# Nanobody variants against the Delphilin PDZ domain

The target was the PDZ domain of mouse Delphilin.

Target sequence: MPATNQGWPEDFGFQLGGSGPCFVIEVAEGSSAHAGGLRPGDQILEVEGLAVGGLSRERIVRLARRCPRVPPSLGVLPG

Starting nanobody, numbered sequentially rather than by an antibody scheme: DVQLVESGGGLVQPGGSLRLSCAASGRTSSTYIMGWFRQAPGKEREFIGAISSKGGSAVYALSEKGRFTISRDNSKNTLYLQMNSLRPEDTAVYYCAAGGWYFPGRGLASTYWGQGTLVTVSS

In silico complex, binder last:
């Protein structure tokens, strides 16, 4: 588990693709993301309760990196 | 745990409209993202759209923009799907889903699914 969100999402073992909504394209086996249940195709719809389904990848990453909780909570639905 | 029950499905003619409902019960009503999916015979489950936990923001699959509207009433724990200009290819079982996921540790919230409601679009 990383100590900060500065490397989110990659340091947590996943990558994002697409836009509005962004979705998970890879999850490293053995990572904190994989252990937390995140899977390829999962759509990222909220970060810490904030609606992000219409935001670009860059904006989501910036938002997540500023969150005080490590890692930030995610609202997801499968793709 | 959350239980989801869809209703409002049925037979409708092409060009018609239908409003689906999904009643949620269980844990507190305002904590989940909710969404609609459908599965036509012989096809994979297809994402239609989703709405934020507070109901102020909805996103839609590109193929469905303009015909379908998702809304929710958190006072009634109910998600809605308004479908207009229906076509035979909209024939499917429609599923409601509730998602919410905490990344740290074991705070996993599985996606919850209803049993589905059948929509048939035919003459």
């Amino acid at each position: 588990m990383p100590a900060t969100n500065q490397g989110w999402p990659e340091d947590f073992g996943f990558q994002l693709g697409g836009s509005g909504p962004c979705f998970v394209i890879e999850v490293a086996e053995g990572s904190s993301a994989h252990a937390g249940g995140l899977r390829p195709g999962d759509q990222i719809l909220e970060v810490e309760g904030l609606a992000v389904g219409g935001l670009s990848r860059e904006r989501i990453v910036r938002l997540a990196r500023r969150c005080p909780r490590v890692p930030p909570s995610l609202g997801v639905l499968p793709g | 745990d959350v239980q989801l029950v869809e209703s409002g499905g049925g037979l409708v003619q092409p060009g018609g409209s239908l409003r689906l409902s999904c009643a949620a019960s269980g844990r507190t009503s305002s904590t989940y993202i909710m969404g609609w999916f459908r599965q036509a015979p012989g096809k994979e489950r297809e994402f239609i759209g989703a709405i934020s936990s507070k109901g102020g923001s909805a996103v839609y699959a590109l193929s469905e923009k303009g015909r379908f509207t998702i809304s929710r009433d958190n006072s009634k724990n109910t998600l809605y799907l308004q479908m207009n200009s229906l076509r035979p290819e909209d024939t499917a079982v429609y599923y409601c889903a509730a998602g919410g996921w905490y990344f740290p540790g074991r705070g996993l919230a599985s996606t919850y699914w209803g049993q589905g409601t059948l929509v048939t679009v035919s003459s």

All structures and outcomes here were computed, not measured, with binding judged by how a model scored the interface.

## CDR3 and the target's L74–V76 strand

The first candidate, F103H in CDR3, was predicted to bind more tightly than the start and became the parent sequence. The phenylalanine had only grazed target P71 and S73, and the histidine grazed S73 alone, while the binder's framework residue F47 gained contact with target P21. A smaller, more polar ring may suit this peripheral position, though the contacts offered no clear explanation.

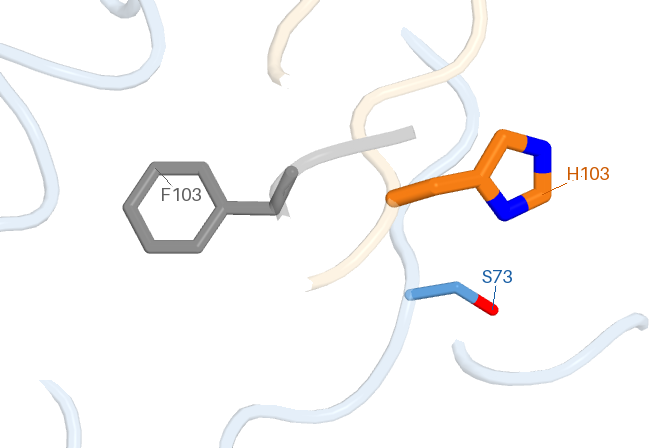
F103H beside target S73, with the old binder laid onto the new pose; in the close-ups, old side chains are gray, new ones orange and target residues blue. In every panel, a dashed line is a polar contact in that particular model; the text counts only contacts that most of the models share.

Y102L/L108I, also in CDR3, had far lower predicted affinity than the parent sequence. L102 kept the backbone pairing with target L74 but lost the tyrosine's hydrogen bond to the backbone of target S32. I108 still touched target G37 but gave up the backbone bond to G36 and the packing against V76. The loop's hold near the target helix had loosened in two places, so neither mutation could be blamed alone.

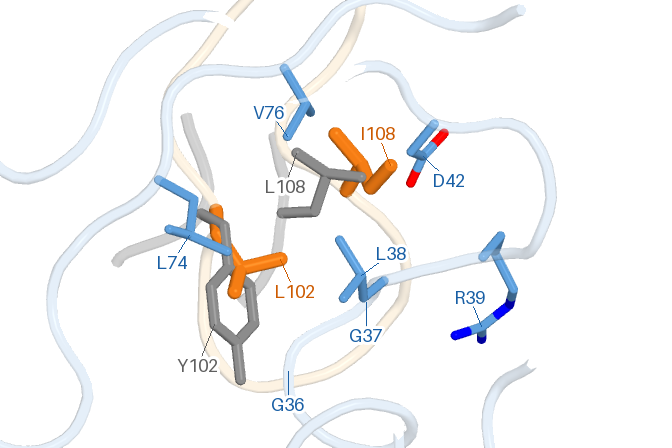
Y102L/L108I among target G36, G37, L38, L74 and V76.

G100Q/P104Y was far inferior by the score, and the nanobody could not be placed reliably. In the parent sequence, G100 had paired its backbone with target V76, and P104 had rested against target R69, P71 and S73. Either larger side chain could have crowded the target, and replacing glycine or proline may also have reshaped CDR3.

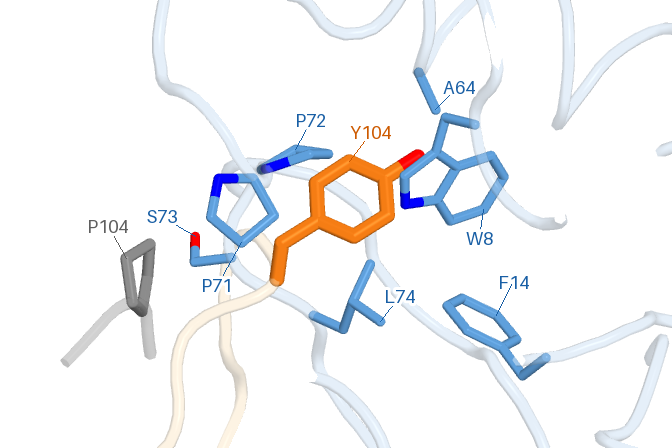
P104Y laid onto the earlier pose, near target W8, F14, P71 and S73.

## CDR2 and the surface around target E46

The CDR2 pair S53L/V59Y was expected to reduce affinity greatly. S53 had hydrogen-bonded to target E46 through both backbone and side chain, whereas leucine found no lasting contact. Y59 left the valine's partners, target P21 and G53, to lie against L45 and A51 and form its own bond to E46. Binder A50 also lost target L45, and new contacts from binder F37, F47 and A97 evidently did not compensate.

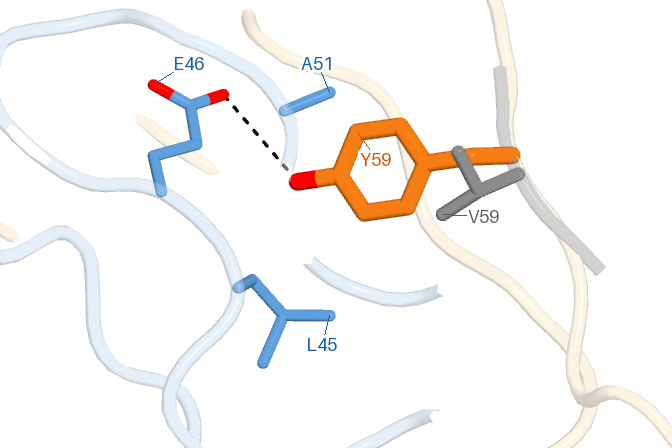
V59Y with target L45, E46 and A51, the old binder laid onto the new pose.

## CDR1 and CDR3 along the target strand

With G35D/Y102R, predicted affinity was far lower and no dependable complex emerged. G35 in CDR1 had lain just within reach of target L77, while Y102 had nestled among target G36, L38 and L74. Both mutations brought charge to largely nonpolar surroundings, where shedding water would probably be costly.

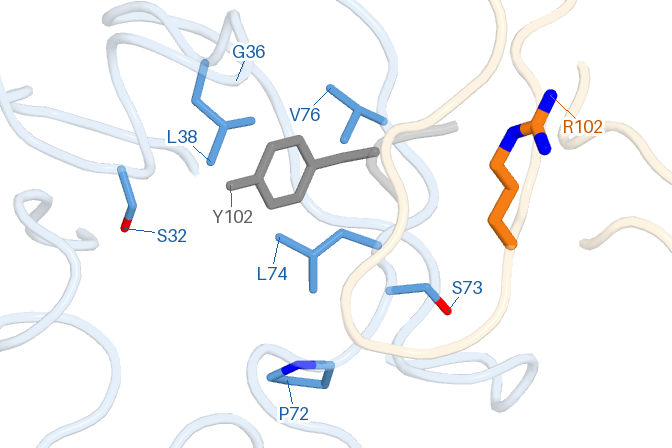
Y102R laid onto the earlier pose, among target S32, G36, L38 and L74.

H103Y/L108W was predicted to bind far more weakly, and its position on the target was uncertain. H103 had only brushed target S73, but L108 had been closely fitted to target G36, G37 and V76. Tryptophan may have been too bulky there, although its effect was not separated from the tyrosine's.

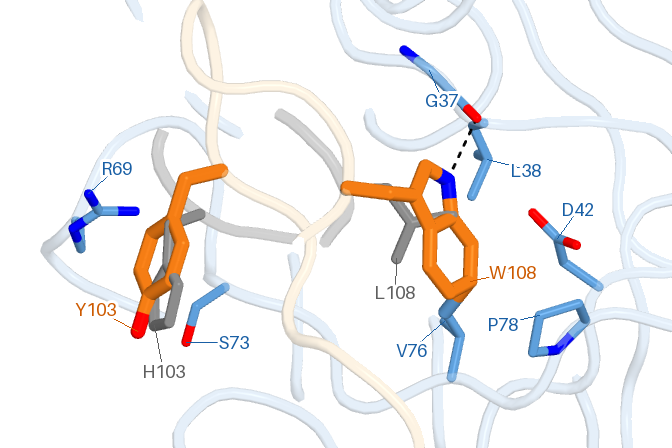
H103Y/L108W with target G37, L38, S73 and V76.

I33V/S110E was superior by the score and became the parent sequence, with H103 retained. In CDR1, the shorter valine kept the contacts with target L45, E46 and L77 and dropped G75, while binder W101 gained target S73. Neither serine nor glutamate at CDR3 position 110 touched the target consistently. The gain could have come from an easier fit at 33 or an indirect effect of the new charge.

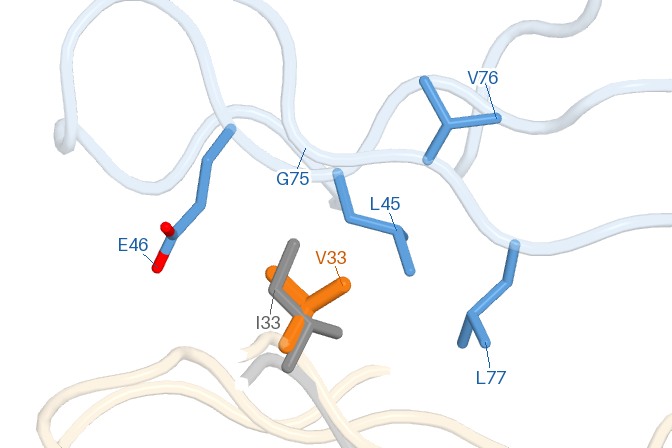
I33V against target L45, E46, G75 and L77.

G100I, on its own, lowered predicted affinity relative to this new parent sequence. The backbone bond to target V76 disappeared, leaving isoleucine in only faint contact with L74 and V76. Next to it, binder W101 traded target E46 and S73 for L38 and a backbone bond to L74. This suggested that glycine, having no side chain, let CDR3 lie closely along the strand, and that added bulk shifted the pairing.

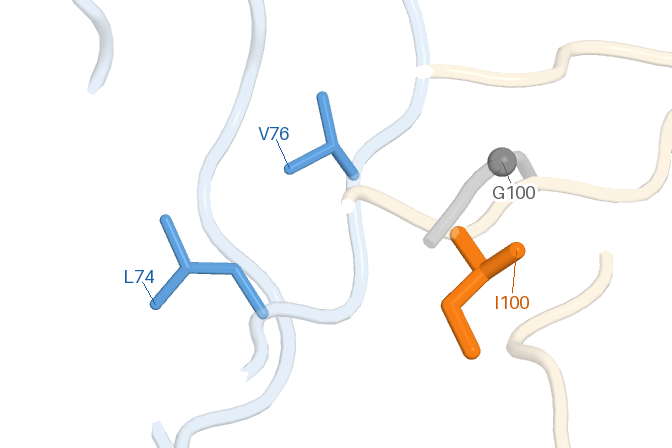
G100I beside target L74 and V76.

## The target's L45–E46 surface and the groove at L38

V33I/V59Y was predicted to bind more weakly. Isoleucine regained target G75, and Y59 spread across target P21, L45, G53 and G54, hydrogen-bonding to the G53 backbone. However, binder F47 lost target P21, A50 lost target L45, and Y102 lost its bond to target S32. The tyrosine may have gained contacts at its neighbours' expense, but the candidate also undid half of an earlier favorable pair.

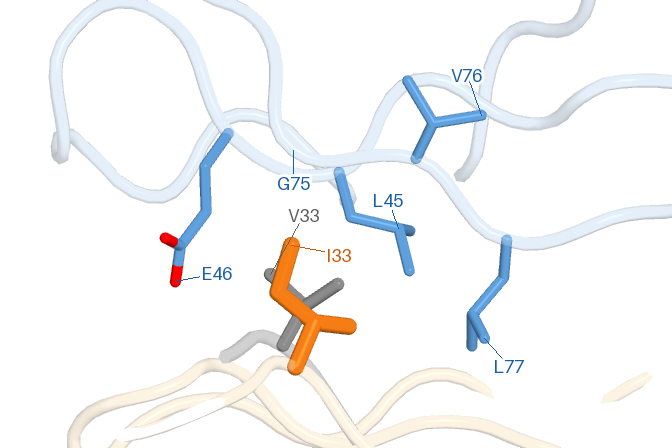
V33I against target L45, E46, G75 and L77.

Predicted affinity fell steeply with S52D/S53D, for which no convincing binding mode was found. Both CDR2 serines had been near target E46, with S53 hydrogen-bonded to it. Aspartates would remove the hydroxyl donors and set negative charges beside that carboxylate, making repulsion a likely cause.

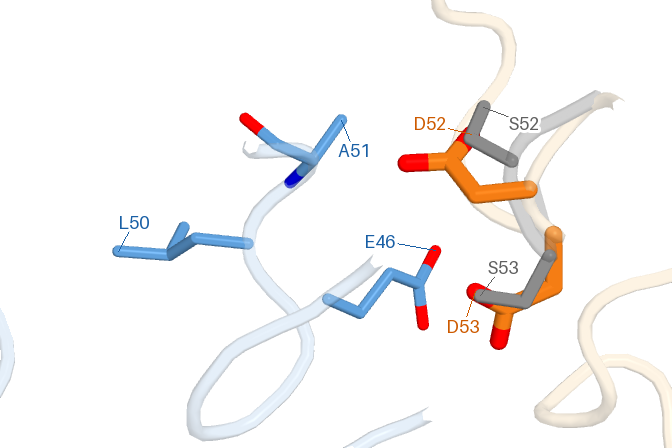
S52D/S53D laid onto the earlier pose, near target E46, L50 and A51.

G35N/Y102K was far inferior by the score and could not be positioned with any certainty. Asparagine added a polar side chain near target L77, and lysine replaced the ring that had lain against target G36, P71 and L74. As with G35D/Y102R, either crowding at 35 or loss of the aromatic group at 102 could have been responsible.

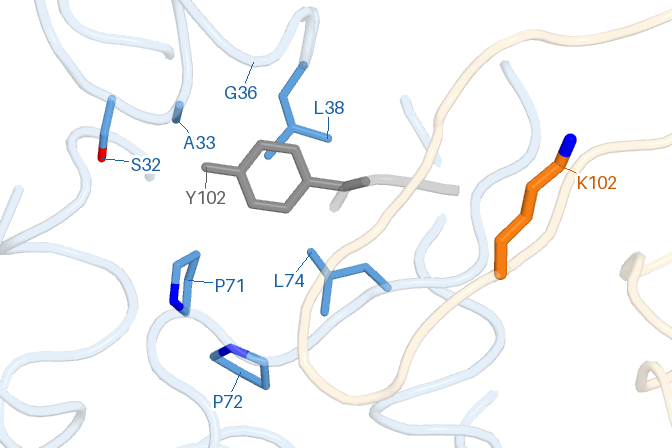
Y102K laid onto the earlier pose, among target S32, G36, P71 and L74.

S52N/Y102F left predicted affinity essentially unchanged and was not carried forward. N52 made fuller contact with target E46 and A51 than serine had. F102 lacked the hydrogen bond to target S32, but lay against G36, L38 and L74 and kept the backbone pairing with L74. The tyrosine hydroxyl therefore seemed dispensable, unless the asparagine had offset its loss.

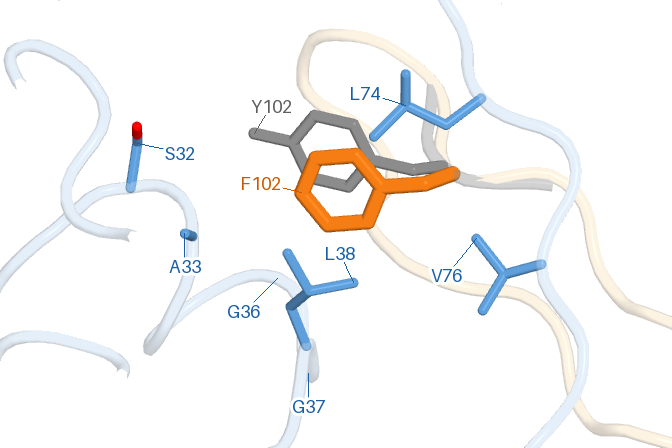
Y102F among target S32, G36, L38 and L74.

The candidate S53H/V59Y was expected to bind far more weakly. Histidine preserved the hydrogen bonds to target E46 and added packing against E46 and G49. Y59 met target G53 and G54, but neither it nor binder F47 reached P21. These contacts did not readily explain so large a drop.

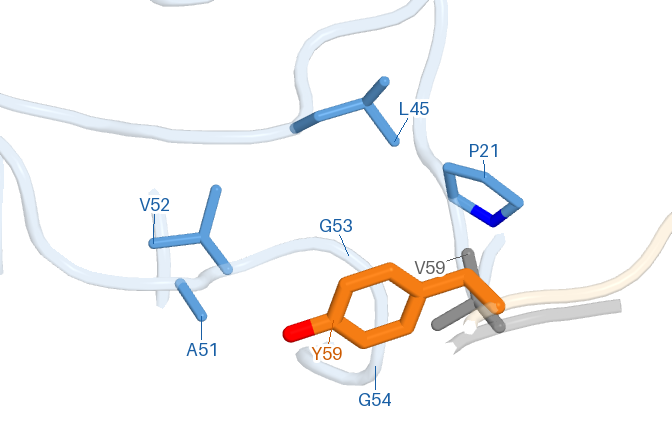
V59Y near target P21, L45, G53 and G54.

The single mutation Y102W gave lower predicted affinity. Tryptophan retained the backbone pairing with target L74, touched G36, L38 and P71, and hydrogen-bonded to the backbone of G36 instead of S32. Since it remained well engaged, the larger ring system may simply have fitted less comfortably between helix and strand.

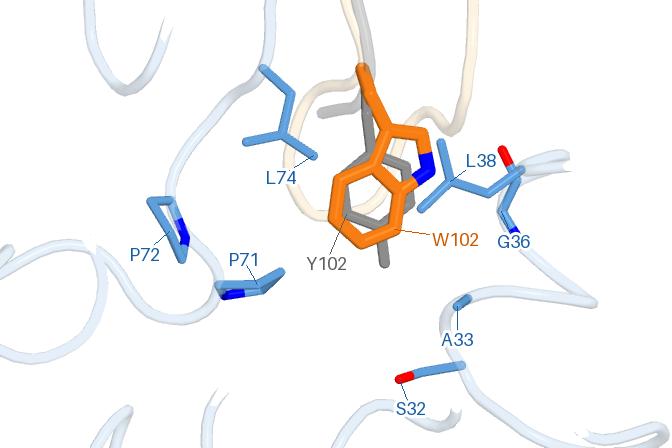
Y102W among target S32, G36, L38, P71 and L74.

S53L/H103F was expected to reduce affinity sharply, and its modelled placement was unreliable. Leucine removed the hydroxyl that had bonded to target E46, while phenylalanine reversed the favorable first mutation near target S73. Both plausibly contributed.

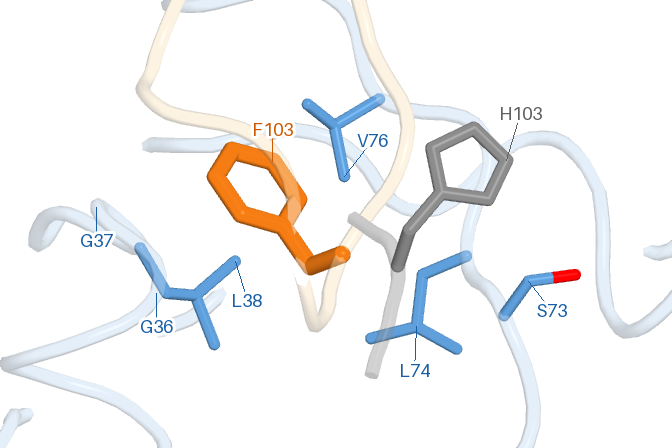
H103F with target L38, S73, L74 and V76.

## CDR1 at the rim

S29F/T31N was predicted to bind more tightly and became the parent sequence, keeping V33, H103 and E110. Neither CDR1 position made persistent contact with the target before or after mutation, so the contacts left the gain unexplained. An effect on the loop's conformation was one possibility.

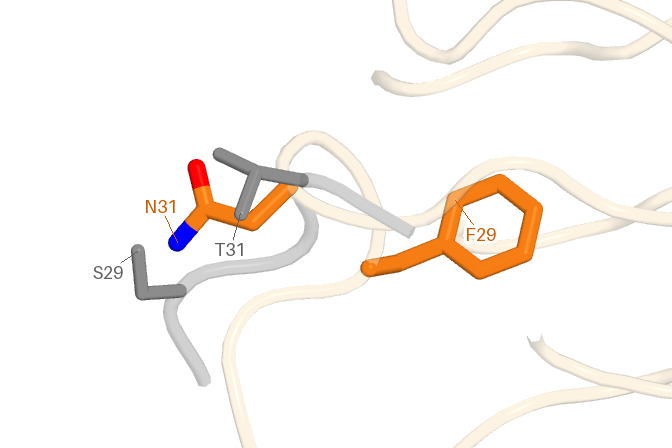
S29F/T31N, with no target residue close enough to be drawn.

## CDR2 and CDR3 on either side of the strand

Against that parent sequence, S53L/Y102F had far lower predicted affinity. L53 kept the backbone bond to target E46 but replaced the side-chain bond with simple packing. F102 made the same contacts as Y102, which in this parent sequence no longer bonded to target S32. Suspicion thus fell on the hydrocarbon placed against a carboxylate, although S53L was never tested alone.

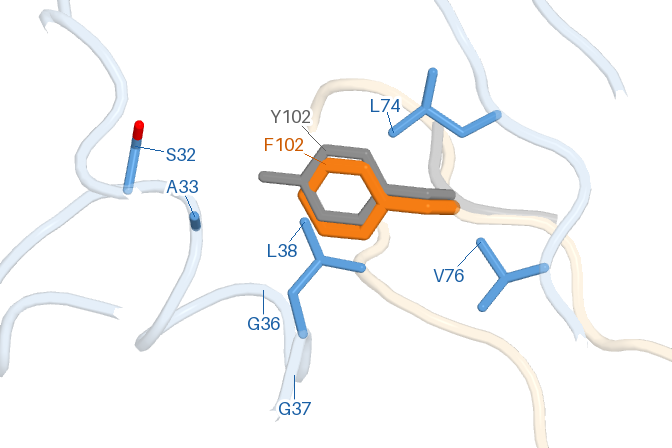
Y102F with target S32, G36, L38 and L74.

K54V/L108I was inferior by the score. V54 in CDR2 brushed target E46, where lysine had made no stable contact, and I108 kept leucine's backbone bond to target G36 and its packing with G37 and V76. Binder V33 and S52 even gained contacts, so the cause was unclear. Losing a positive charge near target E46, or branching closer to the backbone at 108, might have mattered.

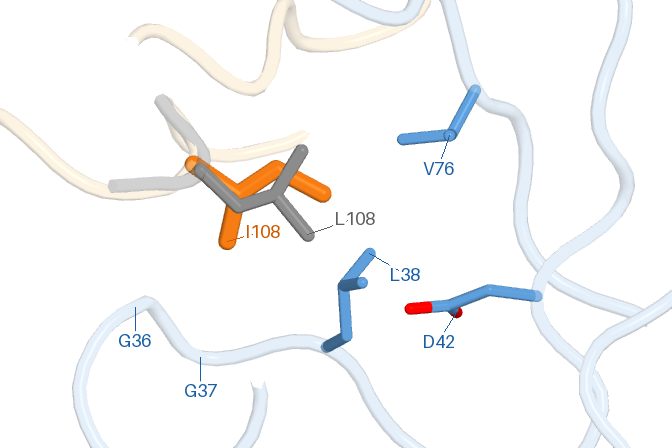
L108I beside target G36, G37 and V76.

A97Y/G100V, in CDR3, was predicted to bind far more weakly and gave no trustworthy arrangement of the complex. A97 had lightly touched target L77, and G100 had paired with target V76. Both mutations added bulk close to the strand, and the result was consistent with the loss seen for G100I alone.

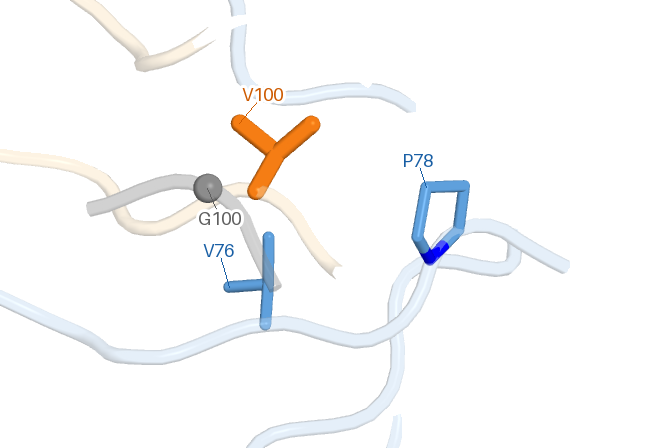
G100V beside target V76 and P78.

## The whole interface

The best design was the S29F/T31N candidate, which differed from the start by S29F/T31N/I33V/F103H/S110E. Its predicted affinity was far higher than the start's, and its interface was modelled with confidence.

Its sequence: DVQLVESGGGLVQPGGSLRLSCAASGRTFSNYVMGWFRQAPGKEREFIGAISSKGGSAVYALSEKGRFTISRDNSKNTLYLQMNSLRPEDTAVYYCAAGGWYHPGRGLAETYWGQGTLVTVSS

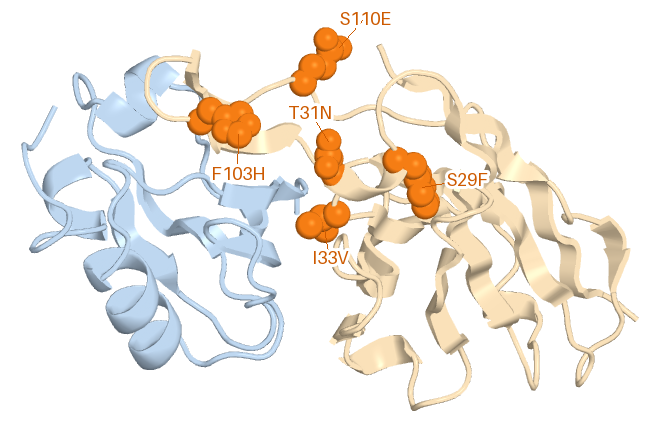
The whole final complex, with the target pale blue, the binder pale orange and the side chains that differ from the start as orange spheres.

The predictions favored a binder whose CDR3 paired with the target strand, G100 with target V76 and Y102 with target L74, while W101 and P104 packed alongside. Position 100 did best as glycine. Position 102 appeared to need a single aromatic ring against target G36, L38 and L74, and leucine remained the best choice at 108, beside target G37 and V76.

In CDR2, they favored serine at 53 as a small hydrogen-bond donor to target E46; every candidate replacing it fared far worse, though always alongside another mutation. Compact nonpolar residues, V33, A50 and V59, covered target L45, L77, P21 and G53. The framework aromatics F37, F47 and W113, with T111, extended the packing to target Q43 and P78.

The predictions argued against bulk at binder position 100 and tryptophan at 102. On the weaker evidence of paired mutations, they also disfavored acids near target E46, charge at 102, larger residues at 35 or 97, and tyrosine at 59. The predicted gains came from conservative or peripheral mutations that preserved the central backbone pairing, and extra contacts alone were a poor guide to improvement.